# Tuning a minibinder against a Domibacillus sporulation protein

The target, a sporulation protein from Domibacillus aminovorans (possibly a single domain of it): MIRVFRSLIGSVSGKASINLTLDTNEFLPGEKVNGYFSIKGGSFKQQLNRLECDLVVTGKQKQAEELIGEGITILTSRSIDPHASSRIPFTFQLPNGLTPSSNVCQYRFRTKLTFSNGDKRVDHDQIKILTSKTENISS

The starting design, a 71-residue minibinder: MSVEDRSEQLIRETVIGEDEEIELTLYRFYQDGKAHYDVAVAMKGLSPEKKAAFLEKLRRILEEAEAEAAQ

Structure prediction before any mutation:
Amino acid sequence: MIRVFRSLIGSVSGKASINLTLDTNEFLPGEKVNGYFSIKGGSFKQQLNRLECDLVVTGKQKQAEELIGEGITILTSRSIDPHASSRIPFTFQLPNGLTPSSNVCQYRFRTKLTFSNGDKRVDHDQIKILTSKTENISS
Amino acid sequence: MSVEDRSEQLIRETVIGEDEEIELTLYRFYQDGKAHYDVAVAMKGLSPEKKAAFLEKLRRILEEAEAEAAQ
């Protein structure tokens, strides 16, 4: 529902929209995240330049962001026709020692789409890091 | 509203140094019947300047490969 709503808003703005779709939104530390970027064309054809996706964490100070692990940069020559859909695979290796999500430790993927003309779109997708237990796999 | 840009992973490589790590994943996709290539890069430990230089080199390599594929 929210993903469909964001896509509709993007179409109204006339610029392409970007959304990260994940197989799940809860992970153990050290897990590999899989999904794809879904790009919805706007009112005109746009040439893509690159995507940048970083895992960021914020604490009680919502303005303070810290990058976690290495971000993903995708160099692409794709174009997106008006109102068309495009998918780009996403894979991200979570570090092993992540602190579980809490009121003071909130993780999200920050996605920046840059078009060839220099325009940018930014999207945020919150995820939850679970407590790391070896027995979780055995239970 | 058909989408032709489903990507196929061709290569994944990781280069690990003492404090630097680079992981590359090469994808092929088709657009308008022509092969195109995306590269996903994760770089740990590199300075912003080194990251930018590496990405610039990768961009040039991909552009050359796509120009050859267009023959």
């Amino acid at each position: 529902m929210i993903r469909v709503f964001r896509s509709l808003i993007g179409s109204v703005s006339g610029k392409a929209s970007i959304n990260l779709t994940l197989d799940t939104n809860e992970f153990l530390p050290g897990e590999k995240v899989n999904g794809y970027f879904s790009i919805k064309g706007g009112s005109f054809k746009q040439q893509l330049n690159r995507l940048e996706c970083d895992l960021v964490v914020t604490g009680k100070q919502k303005q303070a962001e810290e990058l976690i692990g290495e971000g993903i940069t995708i160099l692409t020559s794709r174009s997106i026709d008006p109102h068309a859909s495009s998918r780009i695979p996403f894979t991200f290796q979570l570090p092993n020692g992540l602190t579980p999500s809490s009121n003071v430790c909130q993780y999200r993927f920050r996605t920046k789409l840059t078009f060839s003309n220099g325009d940018k779109r930014v999207d945020h997708d919150q995820i939850k890091i679970l407590t790391s237990k070896t027995e979780n796999i055995s239970s | 509203m058909s989408v032709e840009d489903r990507s196929e992973q061709l290569i994944r490589e990781t280069v690990i140094g003492e404090d630097e790590e680079i992981e590359l994943t090469l994808y092929r996709f088709y657009q308008d019947g022509k092969a195109h290539y995306d590269v996903a890069v994760a770089m740990k430990g590199l300075s912003p300047e080194k990251k930018a230089a590496f990405l610039e080199k990768l961009r040039r390599i991909l552009e050359e490969a796509e120009a050859e594929a267009a023959q």

The site centered on target strand residues E70 to T76 and the loop that follows through D81, with N49 and T91 among their neighbors. All structures and reported effects on binding came from computation rather than experiment. Each variant was built on the best design so far, called the baseline. The first baseline, the starting design, could not be placed on the target with confidence.

## The binder's second and third strands

The first variant combined V3N, near the binder's N terminus, with F29Y, in its second strand. Neither original residue had contacts that could be trusted. The result was likely a poorer binder than the baseline. Its placement was also uncertain, so contacts could not explain the decline, and both mutations were dropped.

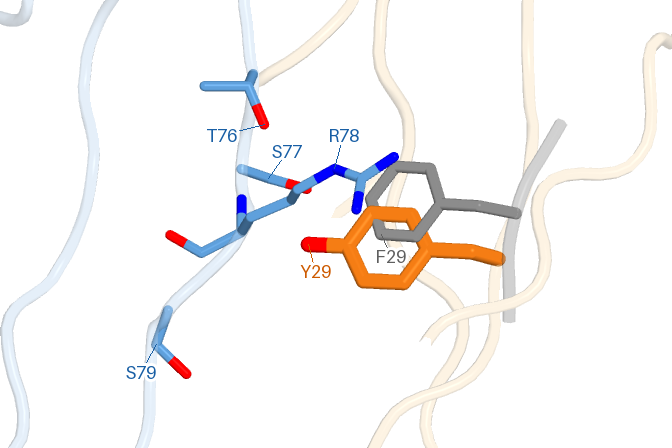
F29Y near target residues T76 to S79, with the old side chain in gray, the new one in orange and the target's residues in blue. Throughout, dashed lines are the polar contacts of just the one model drawn; some don't hold up in repeat predictions, and the text doesn't count them.

H36K changed a third-strand histidine, likewise without known partners. The predicted result was a large gain over the baseline. The binder now had a defined position, with K36 hydrogen-bonded to the backbone of target S77. Lysine's longer, flexible side chain may have reached a backbone oxygen that histidine could not. This variant became the baseline.

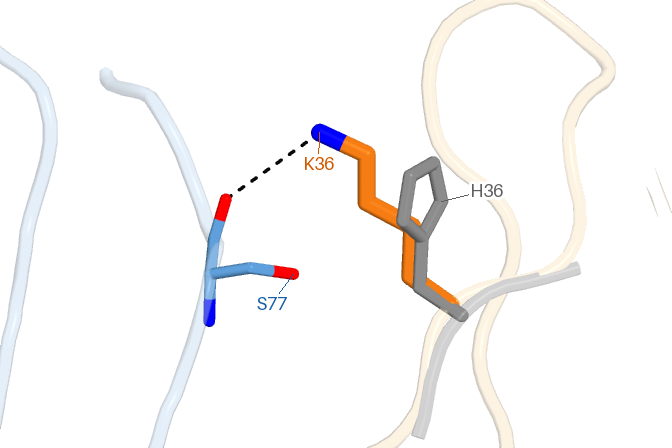
H36K beside target S77.

Next, Q31E was paired with A42R. Binder Q31, in the second strand, had packed against target S79 and hydrogen-bonded to its side chain and backbone, while A42, in the third, only grazed target G71 and I72. When both mutations were introduced, predicted binding declined sharply. The model no longer placed the binder reliably, and this variant could not separate the two effects.

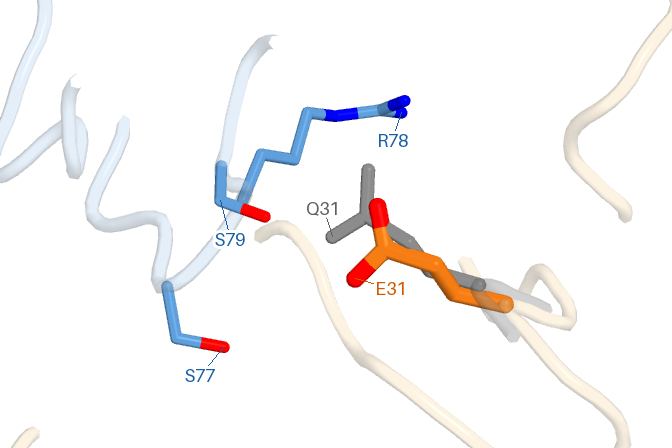
Q31E near target S77, R78 and S79, with the variant laid onto the earlier design's pose.

## Along the third strand

A42R was then combined with R60Q, which altered a helix residue that had no lasting contact with the target. The pair likely disfavored complex formation. Q60 stayed out of the interface, while R42 lay against target E70. Binder K51 lost its salt bridge to that same glutamate, and binder D5 lost a hydrogen bond to target S86. Neither mutation was kept.

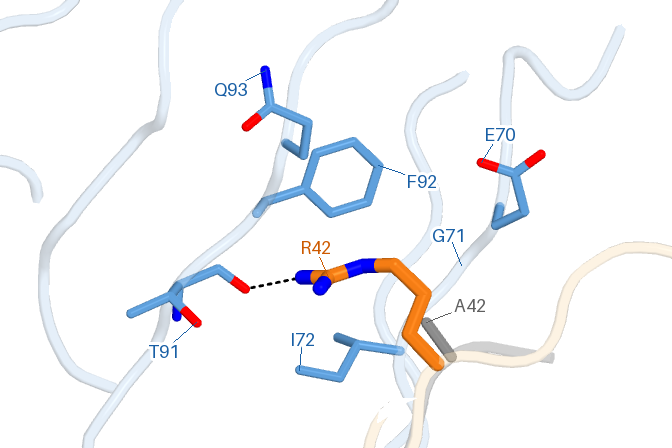
A42R with target E70 to I72 and T91 to Q93.

D38S and V39A changed adjacent residues in the third strand. D38 had packed against and hydrogen-bonded to target T76, and formed a salt bridge with R78. V39 had rested on target L75 and shared a backbone hydrogen bond with it, as paired β-strands do. With both mutations present, the binder's modelled hold loosened greatly, and its position became uncertain. Removing a charge and a hydrophobic contact together may have left too little to anchor the strand.

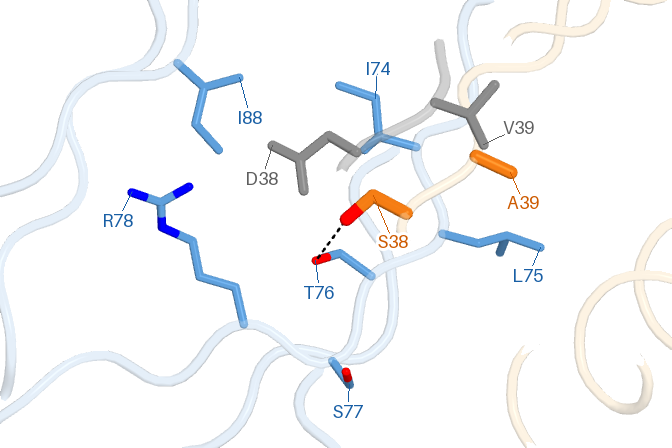
D38S and V39A with target I74 to R78 and I88.

V39A alone trimmed the valine that lay on target L75. This was likely a much poorer binder than the baseline. The backbone hydrogen bond survived, but the side-chain packing disappeared, as did the salt bridge from binder K51 to target E70. In this baseline, the strand pairing seemed to need the valine's support.

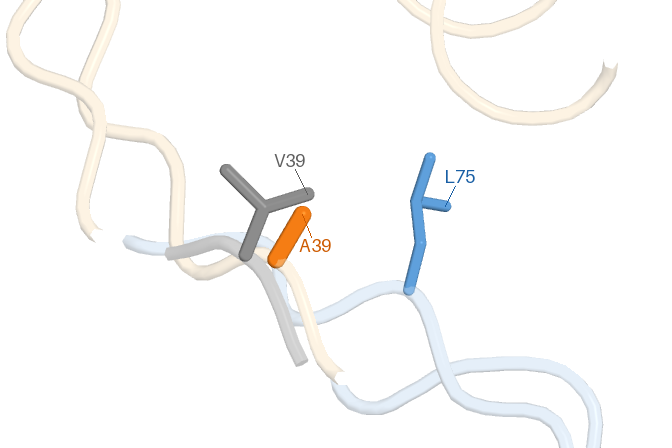
V39A beside target L75.

A42R was also examined by itself, replacing the alanine that brushed target G71 and I72. The computed result was a loss relative to the baseline. R42 again settled against target E70, and binder K51 and D5 again lost their bonds to target E70 and S86. In this setting, the arginine apparently disturbed existing contacts without forming hydrogen bonds to make up for them.

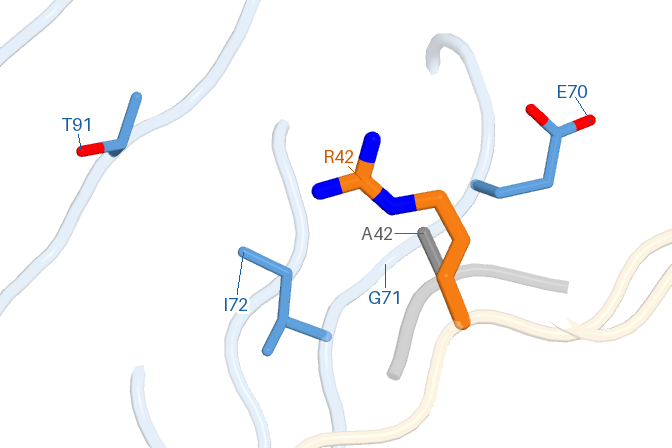
A42R with target E70, G71, I72 and T91.

Q31E alone exchanged the amide that had bonded to target S79 for a carboxylate of similar size. When it was introduced, predicted binding declined steeply, and no reliable placement remained. Glutamine can donate hydrogen bonds, whereas charged glutamate can only accept them, which may have cost the link to the S79 backbone. This mutation could by itself account for the large loss in its earlier pairing with A42R.

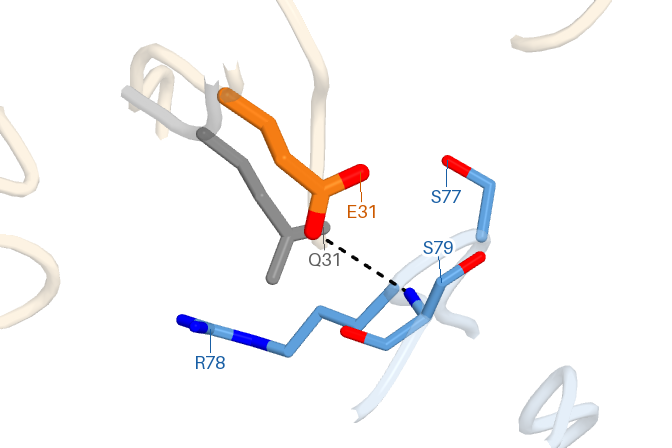
Q31E with target S77, R78 and S79.

V39A and A42R were then combined, changing the side chains that met target L75 and G71 to I72. Together they likely disfavored complex formation. A39 kept only the backbone bond, R42 merely skimmed target E70 and G71, and binder D5 lost its bond to target S86. The decline was smaller than with V39A alone, so the effects did not simply add. The baseline still carried only H36K.

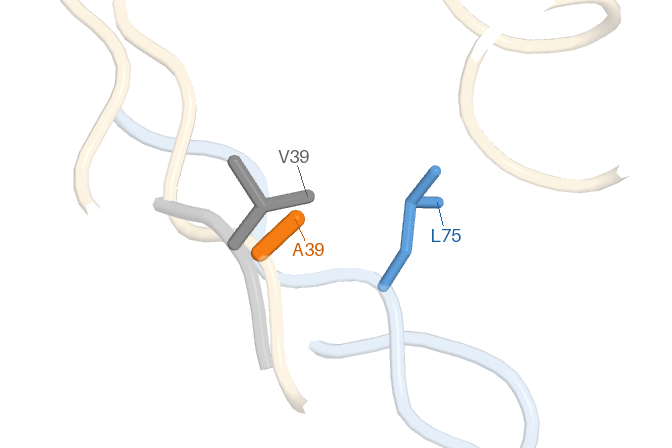
V39A, from the combined variant, next to target L75.

## The helix and the neighboring strand

The next variant joined A42R to L58A, in the binder's helix. A42 had made only glancing contact with target G71 and I72, as had L58 with target L75. With both mutations present, the binder's hold was predicted to tighten greatly. R42 now packed on target I72 and hydrogen-bonded to the backbones of G71 and T91, and to the T91 side chain. A58 remained marginal to the interface.

Farther along, binder Q31 and K36 gained packing against target R78, and Y37 gained a backbone hydrogen bond with target T76. Binder S7 lost its bond to target R78 and Y27 its packing on target P89, but a like-charge approach between binder R12 and target K32 also disappeared. Since A42R alone had been unfavorable, the smaller residue at 58 may have let the binder settle where arginine could reach new partners. L58A was never tested alone, and both mutations entered the baseline.

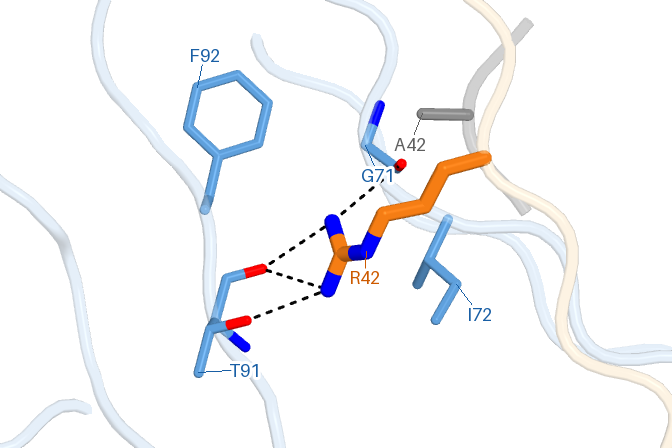
A42R with target G71, I72, T91 and F92.

V39A was revisited on this new baseline, where V39 bonded to target L75 through its backbone but no longer packed against it. The variant was likely on par with the baseline. The backbone bond persisted, binder R59 gained a hydrogen bond to the backbone of target N49, and binder E66 lost its packing on target S77. The valine probably mattered less once its side chain had stopped packing on L75. With no clear gain, V39 stayed.

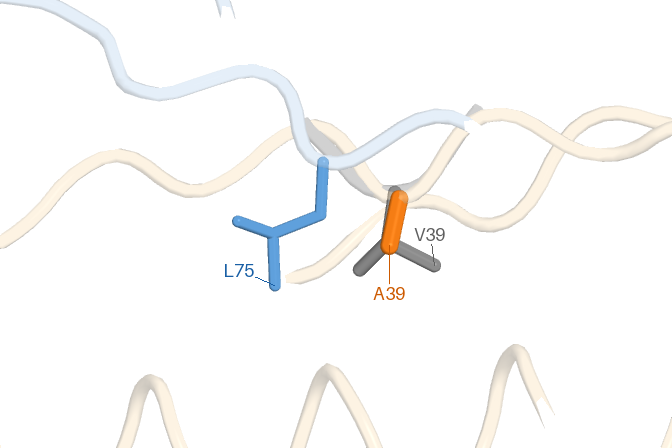
V39A opposite target L75.

R42S shortened the arginine that linked target G71, I72 and T91. The predicted result was a loss relative to the baseline. S42 only just reached G71 and made none of the arginine's hydrogen bonds. Serine was presumably too short to span the distance to T91, which suggested that R42 itself contributed in this baseline.

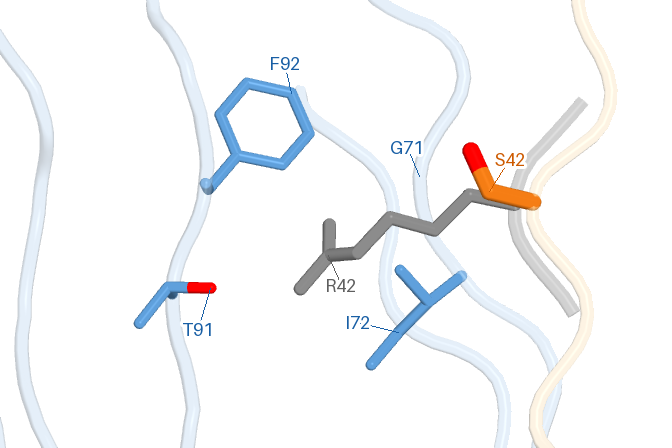
R42S with target G71, I72, T91 and F92.

## The middle of the strand and its flanks

S7A, at a binder loop residue with no persistent target contact, came with D38S. D38 had packed on target I74, hydrogen-bonded to T76 and formed a salt bridge with R78. When the pair was introduced, modelled binding declined. A7 stayed clear of the target, and S38 bonded to and packed against T76 but lost I74 and R78. The missing salt bridge was a plausible cause, although D38S was not isolated.

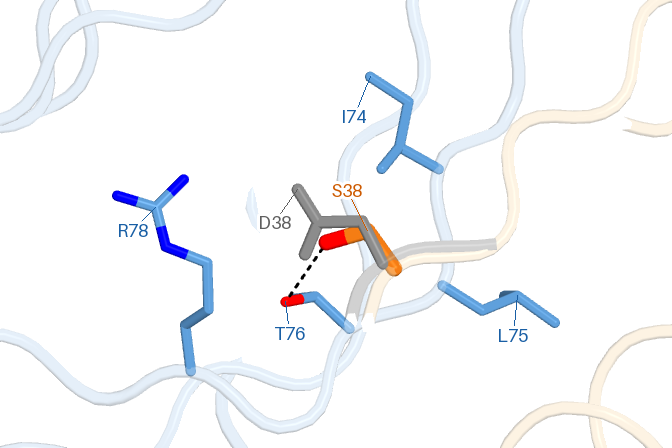
D38S with target I74, L75, T76 and R78.

D38N and V39L neutralized the aspartate that faced target I74, T76 and R78 and enlarged the valine paired with L75. The combination likely disfavored complex formation strongly. N38 kept the I74 and T76 contacts but not the salt bridge. L39 retained the backbone bond and added packing on L75. Binder R59 gained a bond to the backbone of target N49, while R42 lost its bond to target G71. The lost charge, a strand displaced by leucine, or both could have been responsible.

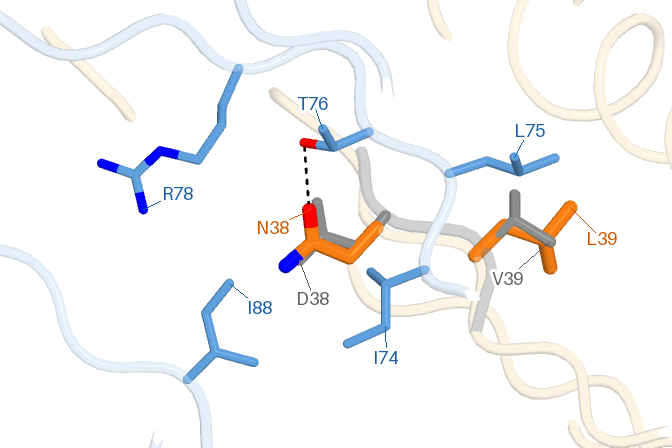
D38N and V39L with target I74 to T76, R78 and I88.

V39I and L55W added bulk to both strand and helix. V39 had bonded to the backbone of target L75, and L55 had packed on T73. With both mutations present, the binder's computed hold loosened markedly. I39 kept the backbone bond, W55 touched both T73 and L75, and binder K44 came to rest on target E70. However, hydrogen bonds from binder Y37, R42 and R59 to target T76, G71 and N49, respectively, were lost. The extra volume may have pushed the partners out of alignment, though neither mutation could be singled out.

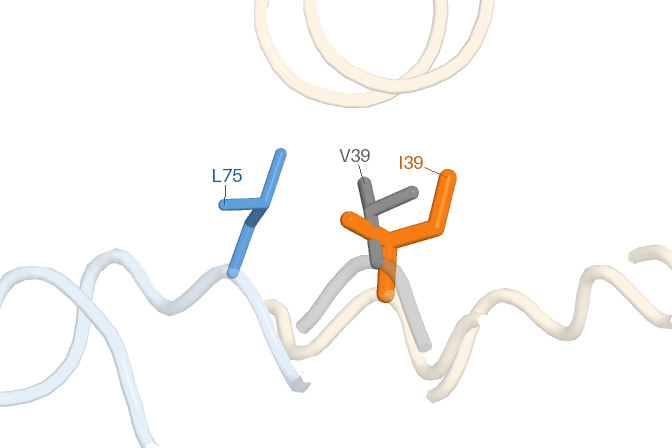
V39I beside target L75.

M1K altered the binder's first residue, which had no stable partner, while R42Q replaced the arginine that contacted target G71, I72 and T91. This variant was likely a poorer binder than the baseline. K1 brushed target A84 and S85, and binder K44 packed on target E70. Q42 kept the I72 packing but lost the hydrogen bonds. As with serine, a shorter, neutral side chain seemed unable to stand in for arginine, although M1K might also have contributed.

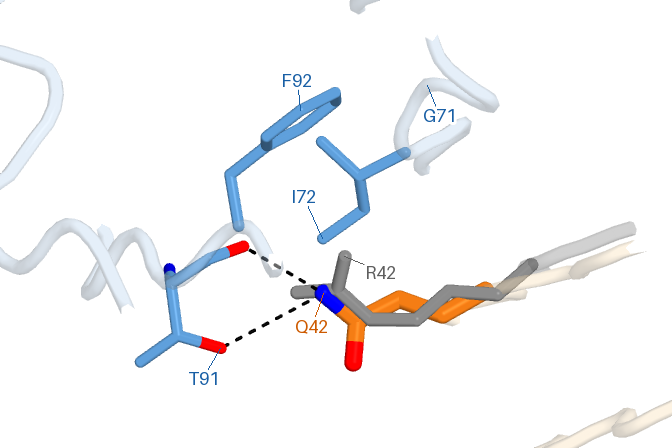
R42Q with target G71, I72, T91 and F92.

## What this target wants

The best design carried H36K, A42R and L58A. It had a confidently modelled interface and was predicted to bind far better than the start.

Its sequence: MSVEDRSEQLIRETVIGEDEEIELTLYRFYQDGKAKYDVAVRMKGLSPEKKAAFLEKARRILEEAEAEAAQ

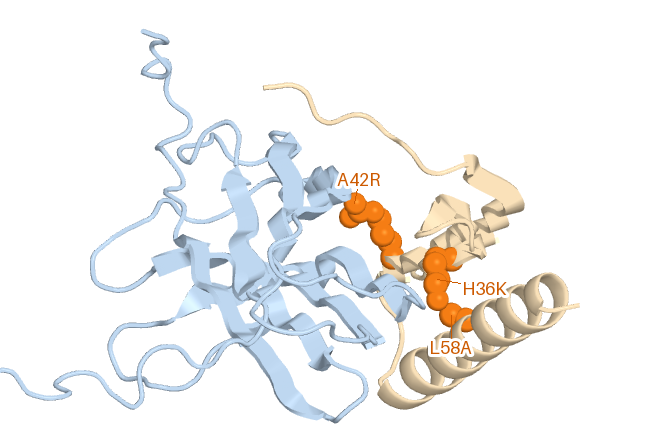
The final complex, with the target in pale blue, the binder in pale orange and side chains that differ from the start as orange spheres.

The predictions favored a binder strand paired along the target's strand, with backbone hydrogen bonds from binder Y37, V39 and V41 to target S77, L75 and T73. At the loop end, they favored lysine at binder position 36, against target S77 and R78, and a hydrogen-bond-donating glutamine at 31 for S79. An acidic residue at 38 appeared to suit target R78, although it was only ever changed alongside other residues. At the opposite end, arginine at 42 bridged target G71 and T91, but was favored only in the company of alanine at 58.

The binder's helix supported this pairing in the model. K51 formed a salt bridge with target E70, L55 and L62 packed on target T73 to T76, and R59 and E66 hydrogen-bonded to target N49 and S77. Of these, only L55 was varied.

The predictions argued against glutamate at binder position 31 and against shortening R42 once it was engaged. Variants that neutralized D38 or added bulk at 39 and 55 also fared worse, even when they gained packing. Valine remained the safest choice at 39, since alanine was tolerated only after A42R and L58A were both in place.